The starting design was an antibody Fv that sat across helices and an adjoining loop of the energy transducer TonB from the Acinetobacter calcoaceticus/baumannii complex. All structures and binding effects described here were computed, not measured.

Target sequence: MGPPLTIVEAEKYKQQYQKKIFKIWDVPPSSIGMSASVKVFLSDSGEIEQIIFLDKEDPKFKSSIEKAIWRASPFVLPSNPEVRKQVRKFNIKFVAK

Starting design: VH: EVQLVESGGGLVQPGGSLRLSCAASGFTFSDYRMHWVRQAPGKGLEWVAYINPEEGVASYADSVKGRFTISADTSKNTAYLQMNSLRAEDTAVYYCARDNAGYGGQGPIAYWGQGTLVTVSS VL: DIQMTQSPSSLSASVGDRVTITCRASQSVLDELAWYQQKPGKAPKLLIYSATNLQSGVPSRFSGSRSGTDFTLTISSLQPEDFATYYCQQYLRAPLTFGQGTKVEIK

Predicted structure:
Amino acid sequence: MGPPLTIVEAEKYKQQYQKKIFKIWDVPPSSIGMSASVKVFLSDSGEIEQIIFLDKEDPKFKSSIEKAIWRASPFVLPSNPEVRKQVRKFNIKFVAK
Amino acid sequence: EVQLVESGGGLVQPGGSLRLSCAASGFTFSDYRMHWVRQAPGKGLEWVAYINPEEGVASYADSVKGRFTISADTSKNTAYLQMNSLRAEDTAVYYCARDNAGYGGQGPIAYWGQGTLVTVSS
Amino acid sequence: DIQMTQSPSSLSASVGDRVTITCRASQSVLDELAWYQQKPGKAPKLLIYSATNLQSGVPSRFSGSRSGTDFTLTISSLQPEDFATYYCQQYLRAPLTFGQGTKVEIK
Repeated sequence: MGPPLTIVEAEKYKQQYQKKIFKIWDVPPSSIGMSASVKVFLSDSGEIEQIIFLDKEDPKFKSSIEKAIWRASPFVLPSNPEVRKQVRKFNIKFVAK
Repeated sequence: EVQLVESGGGLVQPGGSLRLSCAASGFTFSDYRMHWVRQAPGKGLEWVAYINPEEGVASYADSVKGRFTISADTSKNTAYLQMNSLRAEDTAVYYCARDNAGYGGQGPIAYWGQGTLVTVSS
Repeated sequence: DIQMTQSPSSLSASVGDRVTITCRASQSVLDELAWYQQKPGKAPKLLIYSATNLQSGVPSRFSGSRSGTDFTLTISSLQPEDFATYYCQQYLRAPLTFGQGTKVEIK
């Protein structure tokens, strides 16, 4: 039994959001080897409501991530209400390589 | 070289409509947000709208929401501004401009056209 | 919306002077702030992005700095071609907003 279709669709949107953010992310050279886990909250229009870093991060590394997320906004939300609710909160792990 | 050429400005009566065009060349059009920025005579700069040509996602200043529509035709490398229900306060030089961030992201505006004048007068 | 308050609205200076223009954001914009130069009858020209980074082809006498939500454009030694109006702009989030401008006049 596969996961529900709404979960599969929501994961597609979240993967698109992550891809967009990573394309835009300008990784500071001083941050190579660092990683951060981040939670992003979106409004009903796909605008950023909140960005939460789960751990303390180097200020330059943190700022680069915040900029990438803001520069990628707004995010396109699906029309299905169940899928919309799921994608308005998503997690990203950033790894500076 | 990046080039942006606006056209379609002119004189129009209040309540009228006008469509501006911005022909772009010298870059991959779908990779960059396109902006419209206006400047009323003797006044400062006011951001009007942008579009992400790849996603079709647009955003507008409150002063033009519901009246103006930004669009893009990637097959023609052209952005448009459809202006409806025009008012005297919409009188300005309208600049087409390209965002510099790439990947449809938001960045500074490095490339500007020469502008096209829109005059809204009875 | 994020308001950008620019000061002064105008200034007069002599060639060779150090000129400072300030811009305050009503809330945090991180370092997502640009400075533009505009001469009469011309489109704006990007000078500074990311608060402190000099755009390619811009003379090194232009510099930008940031302290929190306060941003500064400095021209270290004013030249005749620097007579223009200068605008700051935040590009963190829409609506993108400009300061009201600072007109720099040569004495």

Residues are numbered sequentially along each chain, not by an antibody scheme. Heavy-chain R33 hydrogen-bonded to the target backbone at R71 and S73, and heavy-chain Q106 lay against R71. Heavy-chain E55 paired with target K20, while heavy-chain V57 and Y103 rested on target P74/V76 and K23, respectively. The light chain covered the target's helical residues E66, K67, W70 and R71.

## Trial 1: Heavy-chain 103, light-chain 92

Heavy-chain Y103→N/light-chain L92→M brought a predicted gain and became the running best. In CDR-H3, asparagine kept tyrosine's contact with target K23 and added a hydrogen bond to its backbone. In CDR-L3, methionine lay against target W70 as leucine had. The new bond may have helped, but neither replacement was tested alone.

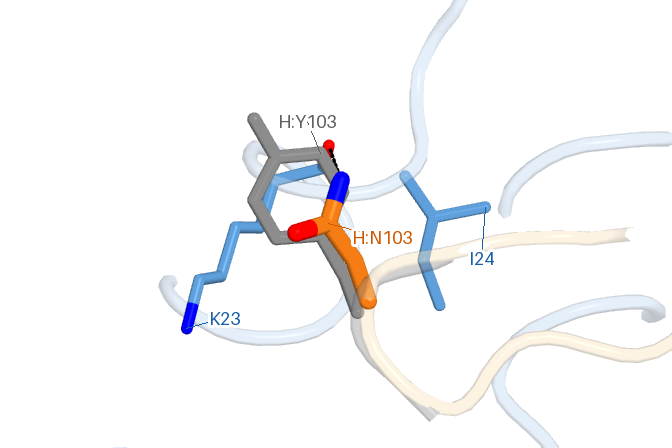
Heavy-chain Y103→N beside target K23 and I24, with the old side chain gray, the new one orange and the target residues blue. In every panel, a dashed line is a polar contact in that particular model; the text follows the consensus of the predictions, so the two can differ.

## Trial 2: Heavy-chain 106

Heavy-chain Q106→D was predicted to diminish binding sharply. This CDR-H3 glutamine had rested on target R71, their backbones joined by a hydrogen bond, whereas the variant could not be placed reliably. An acid might seem suited to arginine, but the shorter, charged side chain may have disturbed the packing or the loop's shape.

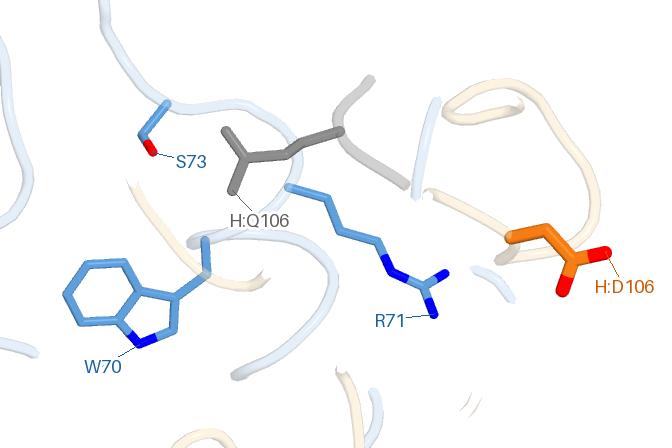
Heavy-chain Q106→D overlaid on the earlier pose, near target W70, R71 and S73.

## Trial 3: Heavy-chain 59, light-chain 31

Heavy-chain S59→P/light-chain D31→E scored below the running best. In CDR-L1, glutamate preserved aspartate's packing and salt bridge with target K67. In CDR-H2, proline gave up serine's faint contact with target E47, and elsewhere heavy-chain N103 lost its bond to the K23 backbone. Proline's rigidity could have contributed, though its effect was not isolated.

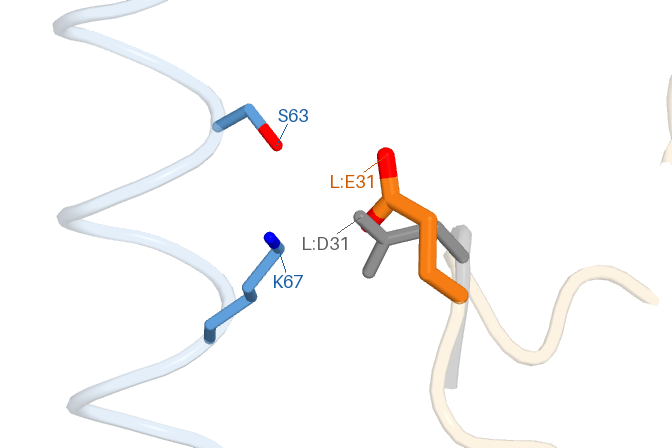
Light-chain D31→E beside target S63 and K67.

## Trial 4: Heavy-chain 106, light-chain 92

With heavy-chain Q106→E/light-chain M92→E, predicted affinity was far lower. The old residues had engaged target R71 and W70, respectively, and no dependable pose emerged for the new ones. Glutamate is close to both in size, suggesting that charge was poorly tolerated at one or both sites.

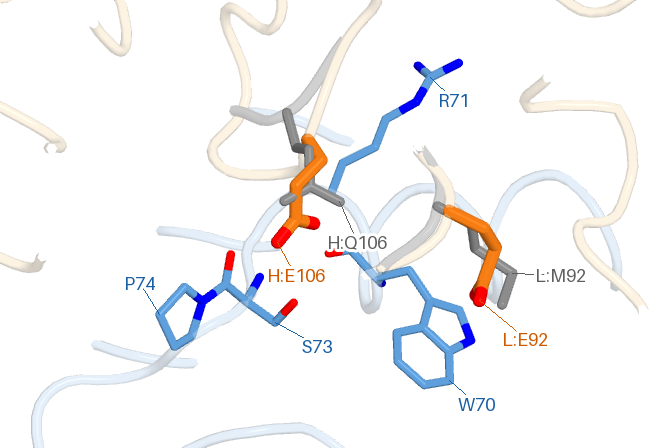
Heavy-chain Q106→E/light-chain M92→E overlaid on the earlier pose, near target W70 and R71.

## Trial 5: Heavy-chain 101

Heavy-chain A101→G scored above the running best and was carried forward. Neither residue touched the target consistently, so the contacts did not explain the result. Removing the methyl group may have let CDR-H3 adopt a more favorable backbone conformation.

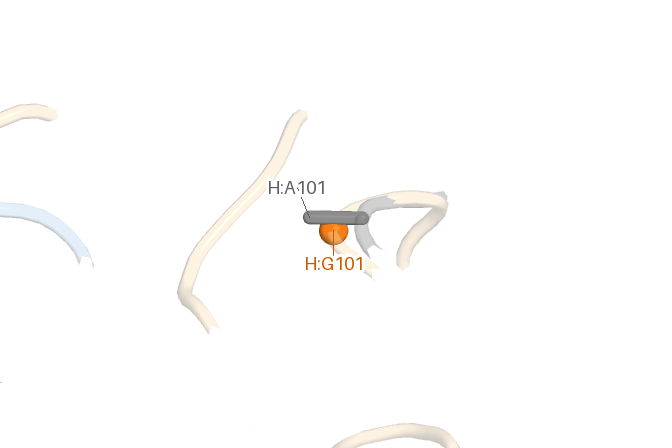
Heavy-chain A101→G, with no target residue close enough to be drawn.

## Trial 6: Light-chain 30 and 50

Light-chain L30→K/S50→F produced a large predicted loss. Leucine had lain across target E66 and K67, and the CDR-L2 serine had grazed target R71. The variant's placement was uncertain. Lysine might have been repelled by K67, or phenylalanine might have crowded R71.

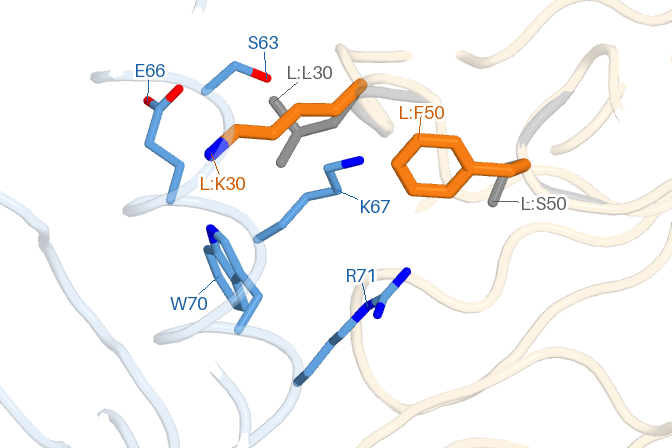
Light-chain L30→K/S50→F overlaid on the earlier pose, near target E66, K67 and R71.

## Trial 7: Light-chain 32

Predicted affinity was lower with light-chain E32→D. Aspartate retained the salt bridge to target R71 but no longer leaned on target K67. Since the charge was unchanged, glutamate's extra methylene probably mattered by letting this CDR-L1 residue reach both partners.

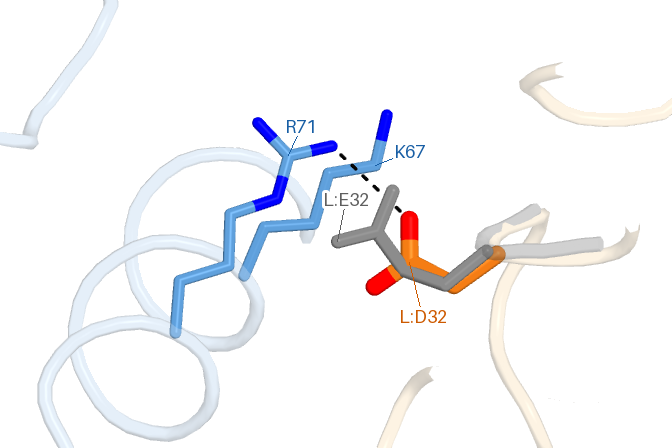
Light-chain E32→D beside target K67 and R71.

## Trial 8: Heavy-chain 106, light-chain 50

Heavy-chain Q106→D/light-chain S50→Y scored far below the running best. Both original residues had met target R71, glutamine closely and serine only marginally, and the variant had no trustworthy pose. The aspartate had already caused a large predicted loss alone, so the trial showed only that tyrosine did not rescue it.

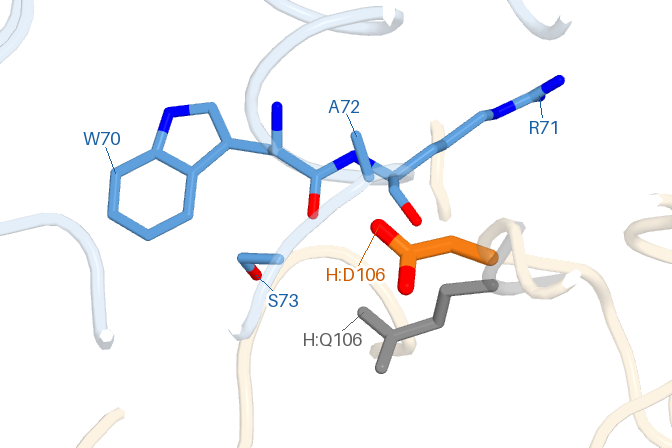
Heavy-chain Q106→D overlaid on the earlier pose, near target W70, R71, A72 and S73.

## Trial 9: Heavy-chain 105

Heavy-chain G105→S was predicted to boost binding and joined the running best. Glycine had only brushed target I24 and R71, whereas serine settled against both, apparently filling a small space between these helical residues. Light-chain D31 stopped packing against target K67, without cancelling the predicted gain.

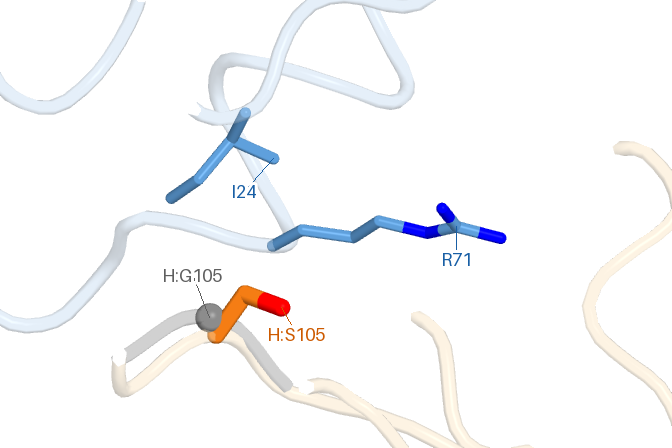
Heavy-chain G105→S beside target I24 and R71.

## Trial 10: Heavy-chain 50 and 52

Heavy-chain Y50→M/N52→S gave a predicted gain, and both CDR-H2 replacements were kept. Methionine took over tyrosine's contact with target P74, while serine lacked asparagine's slight contact with target K20. Elsewhere, heavy-chain S105 and the backbones of heavy-chain G101 and Q106 gained hydrogen bonds to target R71, and heavy-chain S59 lost one to target E47. The smaller pair may have allowed CDR-H3 to seat more closely around R71.

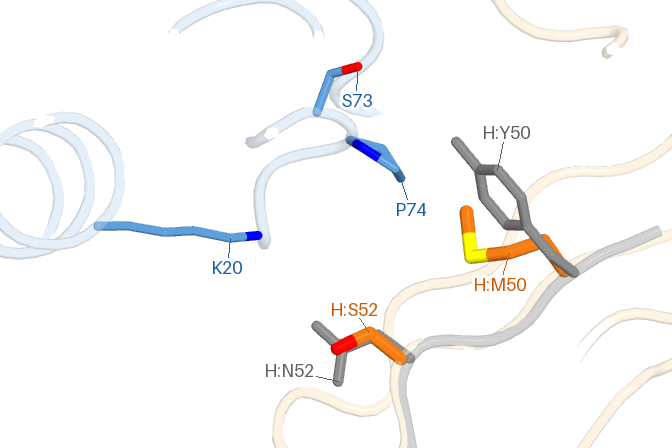
Heavy-chain Y50→M/N52→S beside target K20, S73 and P74.

## Trial 11: Heavy-chain 55 and 103

For heavy-chain E55→R/N103→D, predicted affinity was much lower. Glutamate had formed a salt bridge with target K20, and asparagine had rested on target K23. No reliable pose remained. Putting a positive charge opposite K20 was a plausible cause, although the aspartate could also have contributed.

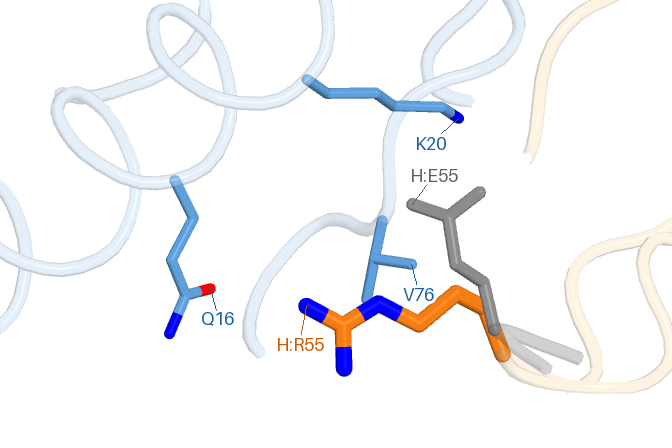
Heavy-chain E55→R overlaid on the earlier pose, near target Q16, K20 and V76.

## Trial 12: Heavy-chain 33 and 58

Heavy-chain R33→S/A58→L was predicted to diminish binding greatly. Despite the like charge of nearby target K20, the CDR-H1 arginine had bonded to the target backbone at R71 and S73. Alanine had scarcely reached target P74. The variant could not be positioned with confidence, perhaps because serine was too short to supply those bonds or leucine too bulky for its site.

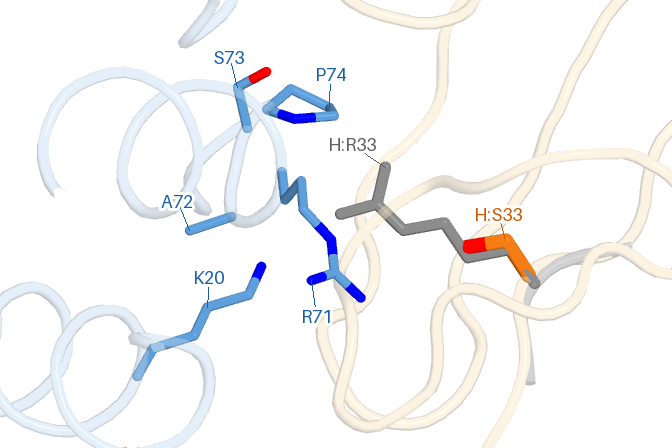
Heavy-chain R33→S overlaid on the earlier pose, near target K20, R71 and S73.

## Trial 13: Heavy-chain 57, light-chain 32

Heavy-chain V57→L/light-chain E32→R led to a large predicted loss. Valine had covered target P74 and V76, and glutamate had lain against target K67, but the new contacts were uncertain. Reversing the charge near target K67 and R71 seemed a likelier cause than enlarging the valine, though the two were not separated.

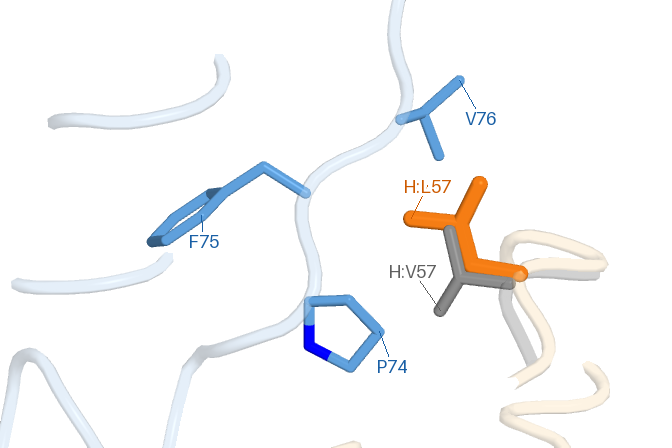
Heavy-chain V57→L overlaid on the earlier pose, near target P74, F75 and V76.

## Trial 14: Light-chain 30

Light-chain L30→I scored about level with the running best and was not adopted. Isoleucine lay across target E66 and K67 just as leucine had, suggesting that this surface was indifferent to where the aliphatic side chain branched.

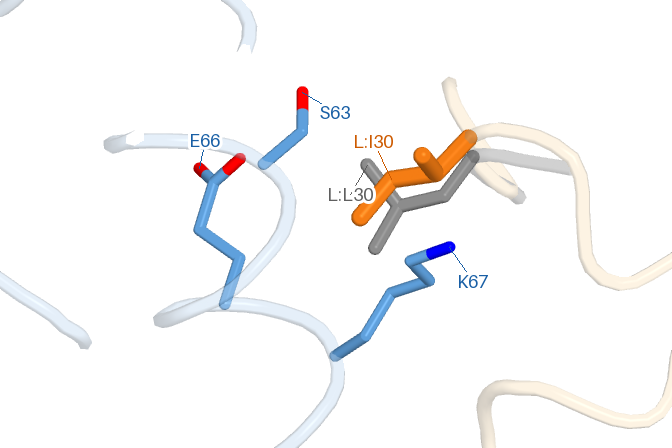
Light-chain L30→I beside target S63, E66 and K67.

## Trial 15: Heavy-chain 57, light-chain 30

Heavy-chain V57→A/light-chain L30→I left predicted affinity essentially unchanged, and the running best stood. Alanine kept the contact with target P74 but not V76, while isoleucine touched target S63 and K67 instead of E66 and K67. Heavy-chain S59 regained its hydrogen bond to target E47, but heavy-chain M50 left P74, and heavy-chain G101 and S105 lost their bonds to target R71. These shifts did not readily explain the even outcome.

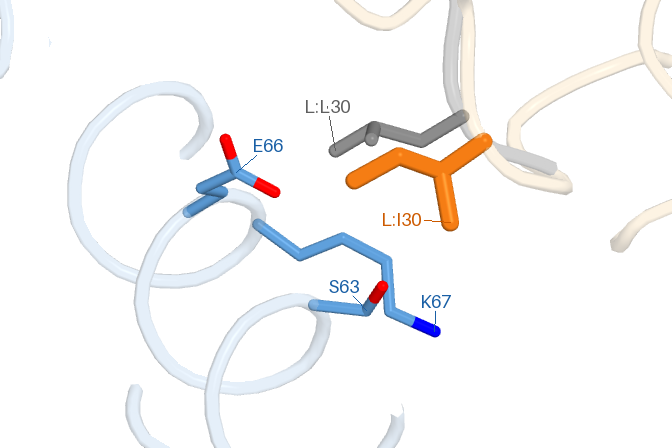
Light-chain L30→I with target S63, E66 and K67.

## Trial 16: Heavy-chain 55 and 101

Heavy-chain E55→R/G101→S scored far below the running best. Glutamate had paired with target K20, and the glycine backbone had bonded to target R71. As in the earlier trial with this arginine, no convincing pose emerged. That pointed toward repulsion by K20, although serine might also have distorted CDR-H3.

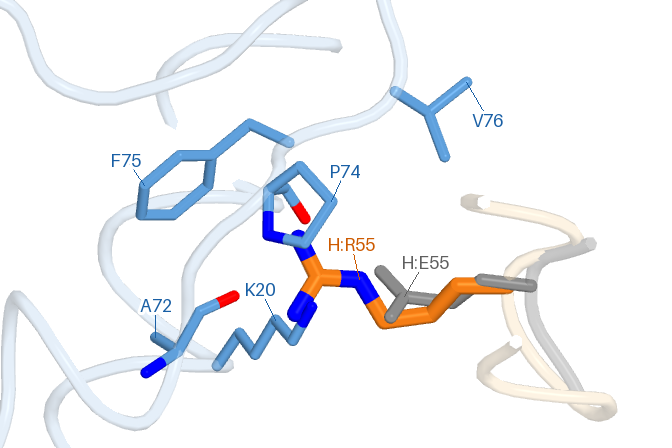
Heavy-chain E55→R overlaid on the earlier pose, near target K20, P74 and V76.

## Trial 17: Heavy-chain 103

Heavy-chain N103→F resulted in a predicted loss. Both residues rested on target K23, and asparagine's earlier hydrogen bond was already absent from the running best, so the contacts offered no clear explanation. Together with the first trial, the result suggested that a small polar side chain suited this site better than an aromatic ring.

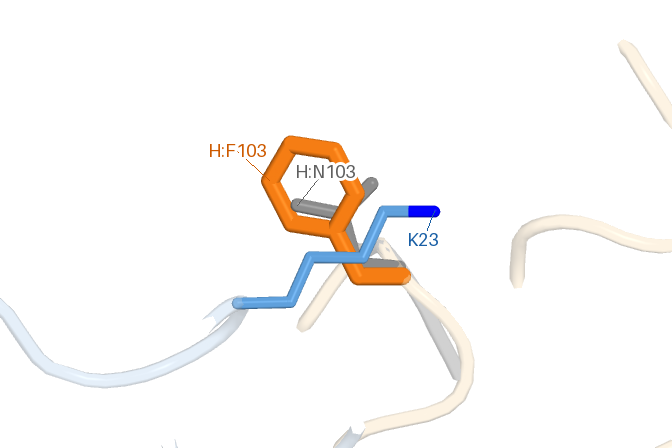
Heavy-chain N103→F beside target K23.

## Trial 18: Heavy-chain 105, light-chain 93

With heavy-chain S105→W/light-chain R93→L, predicted affinity was far lower. Serine had nestled against target I24 and R71, hydrogen-bonding to the latter, and arginine had lain on target W70. The variant had no dependable placement. Tryptophan may have overfilled serine's niche, or leucine may have been a poorer partner for the W70 ring.

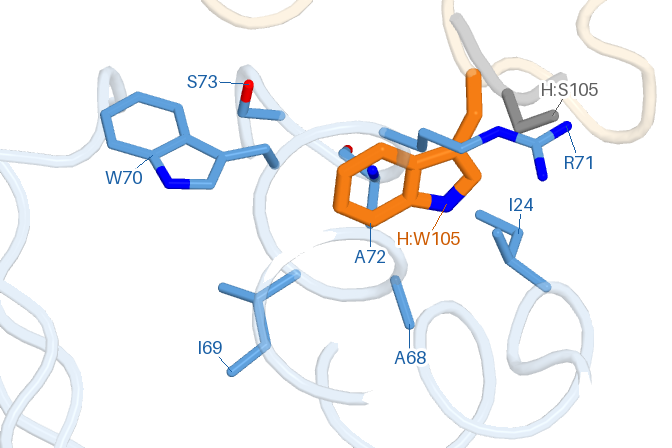
Heavy-chain S105→W overlaid on the earlier pose, near target I24, W70 and R71.

## The final design

The overall best was the design from trial 10, with predicted affinity far higher than at the start and a confidently modelled interface. It carried heavy-chain Y50→M/N52→S/A101→G/Y103→N/G105→S and light-chain L92→M.

Final design: VH: EVQLVESGGGLVQPGGSLRLSCAASGFTFSDYRMHWVRQAPGKGLEWVAMISPEEGVASYADSVKGRFTISADTSKNTAYLQMNSLRAEDTAVYYCARDNGGNGSQGPIAYWGQGTLVTVSS VL: DIQMTQSPSSLSASVGDRVTITCRASQSVLDELAWYQQKPGKAPKLLIYSATNLQSGVPSRFSGSRSGTDFTLTISSLQPEDFATYYCQQYMRAPLTFGQGTKVEIK

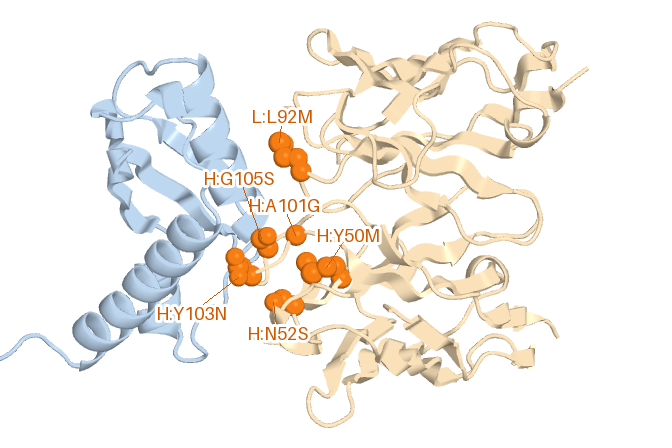
The whole final complex, with the target pale blue, the binder pale orange and side chains that differ from the start as orange spheres.

The predictions favored a binder organized around target R71. On the heavy chain, this meant glycine at 101, a small serine at 105 and neutral glutamine at 106, with R33 reaching the target backbone. Heavy-chain N103 was preferred to phenylalanine beside target K23, and heavy-chain M50 and S52 were favored as a pair. Acidic side chains faced the target's lysines: heavy-chain E55 at K20, and light-chain D31 and E32 at K67, with glutamate's length preferred at 32. Light-chain M92 and R93 supplied long side chains against target W70, while light-chain 30 and heavy-chain 57 tolerated some aliphatic variation.

The predictions most directly disfavored aspartate at heavy-chain 106. With less certainty, because the replacements came in pairs, they also argued against glutamate there, added positive charges facing target K20 or K67, removal of heavy-chain R33 and bulky rings beside target R71.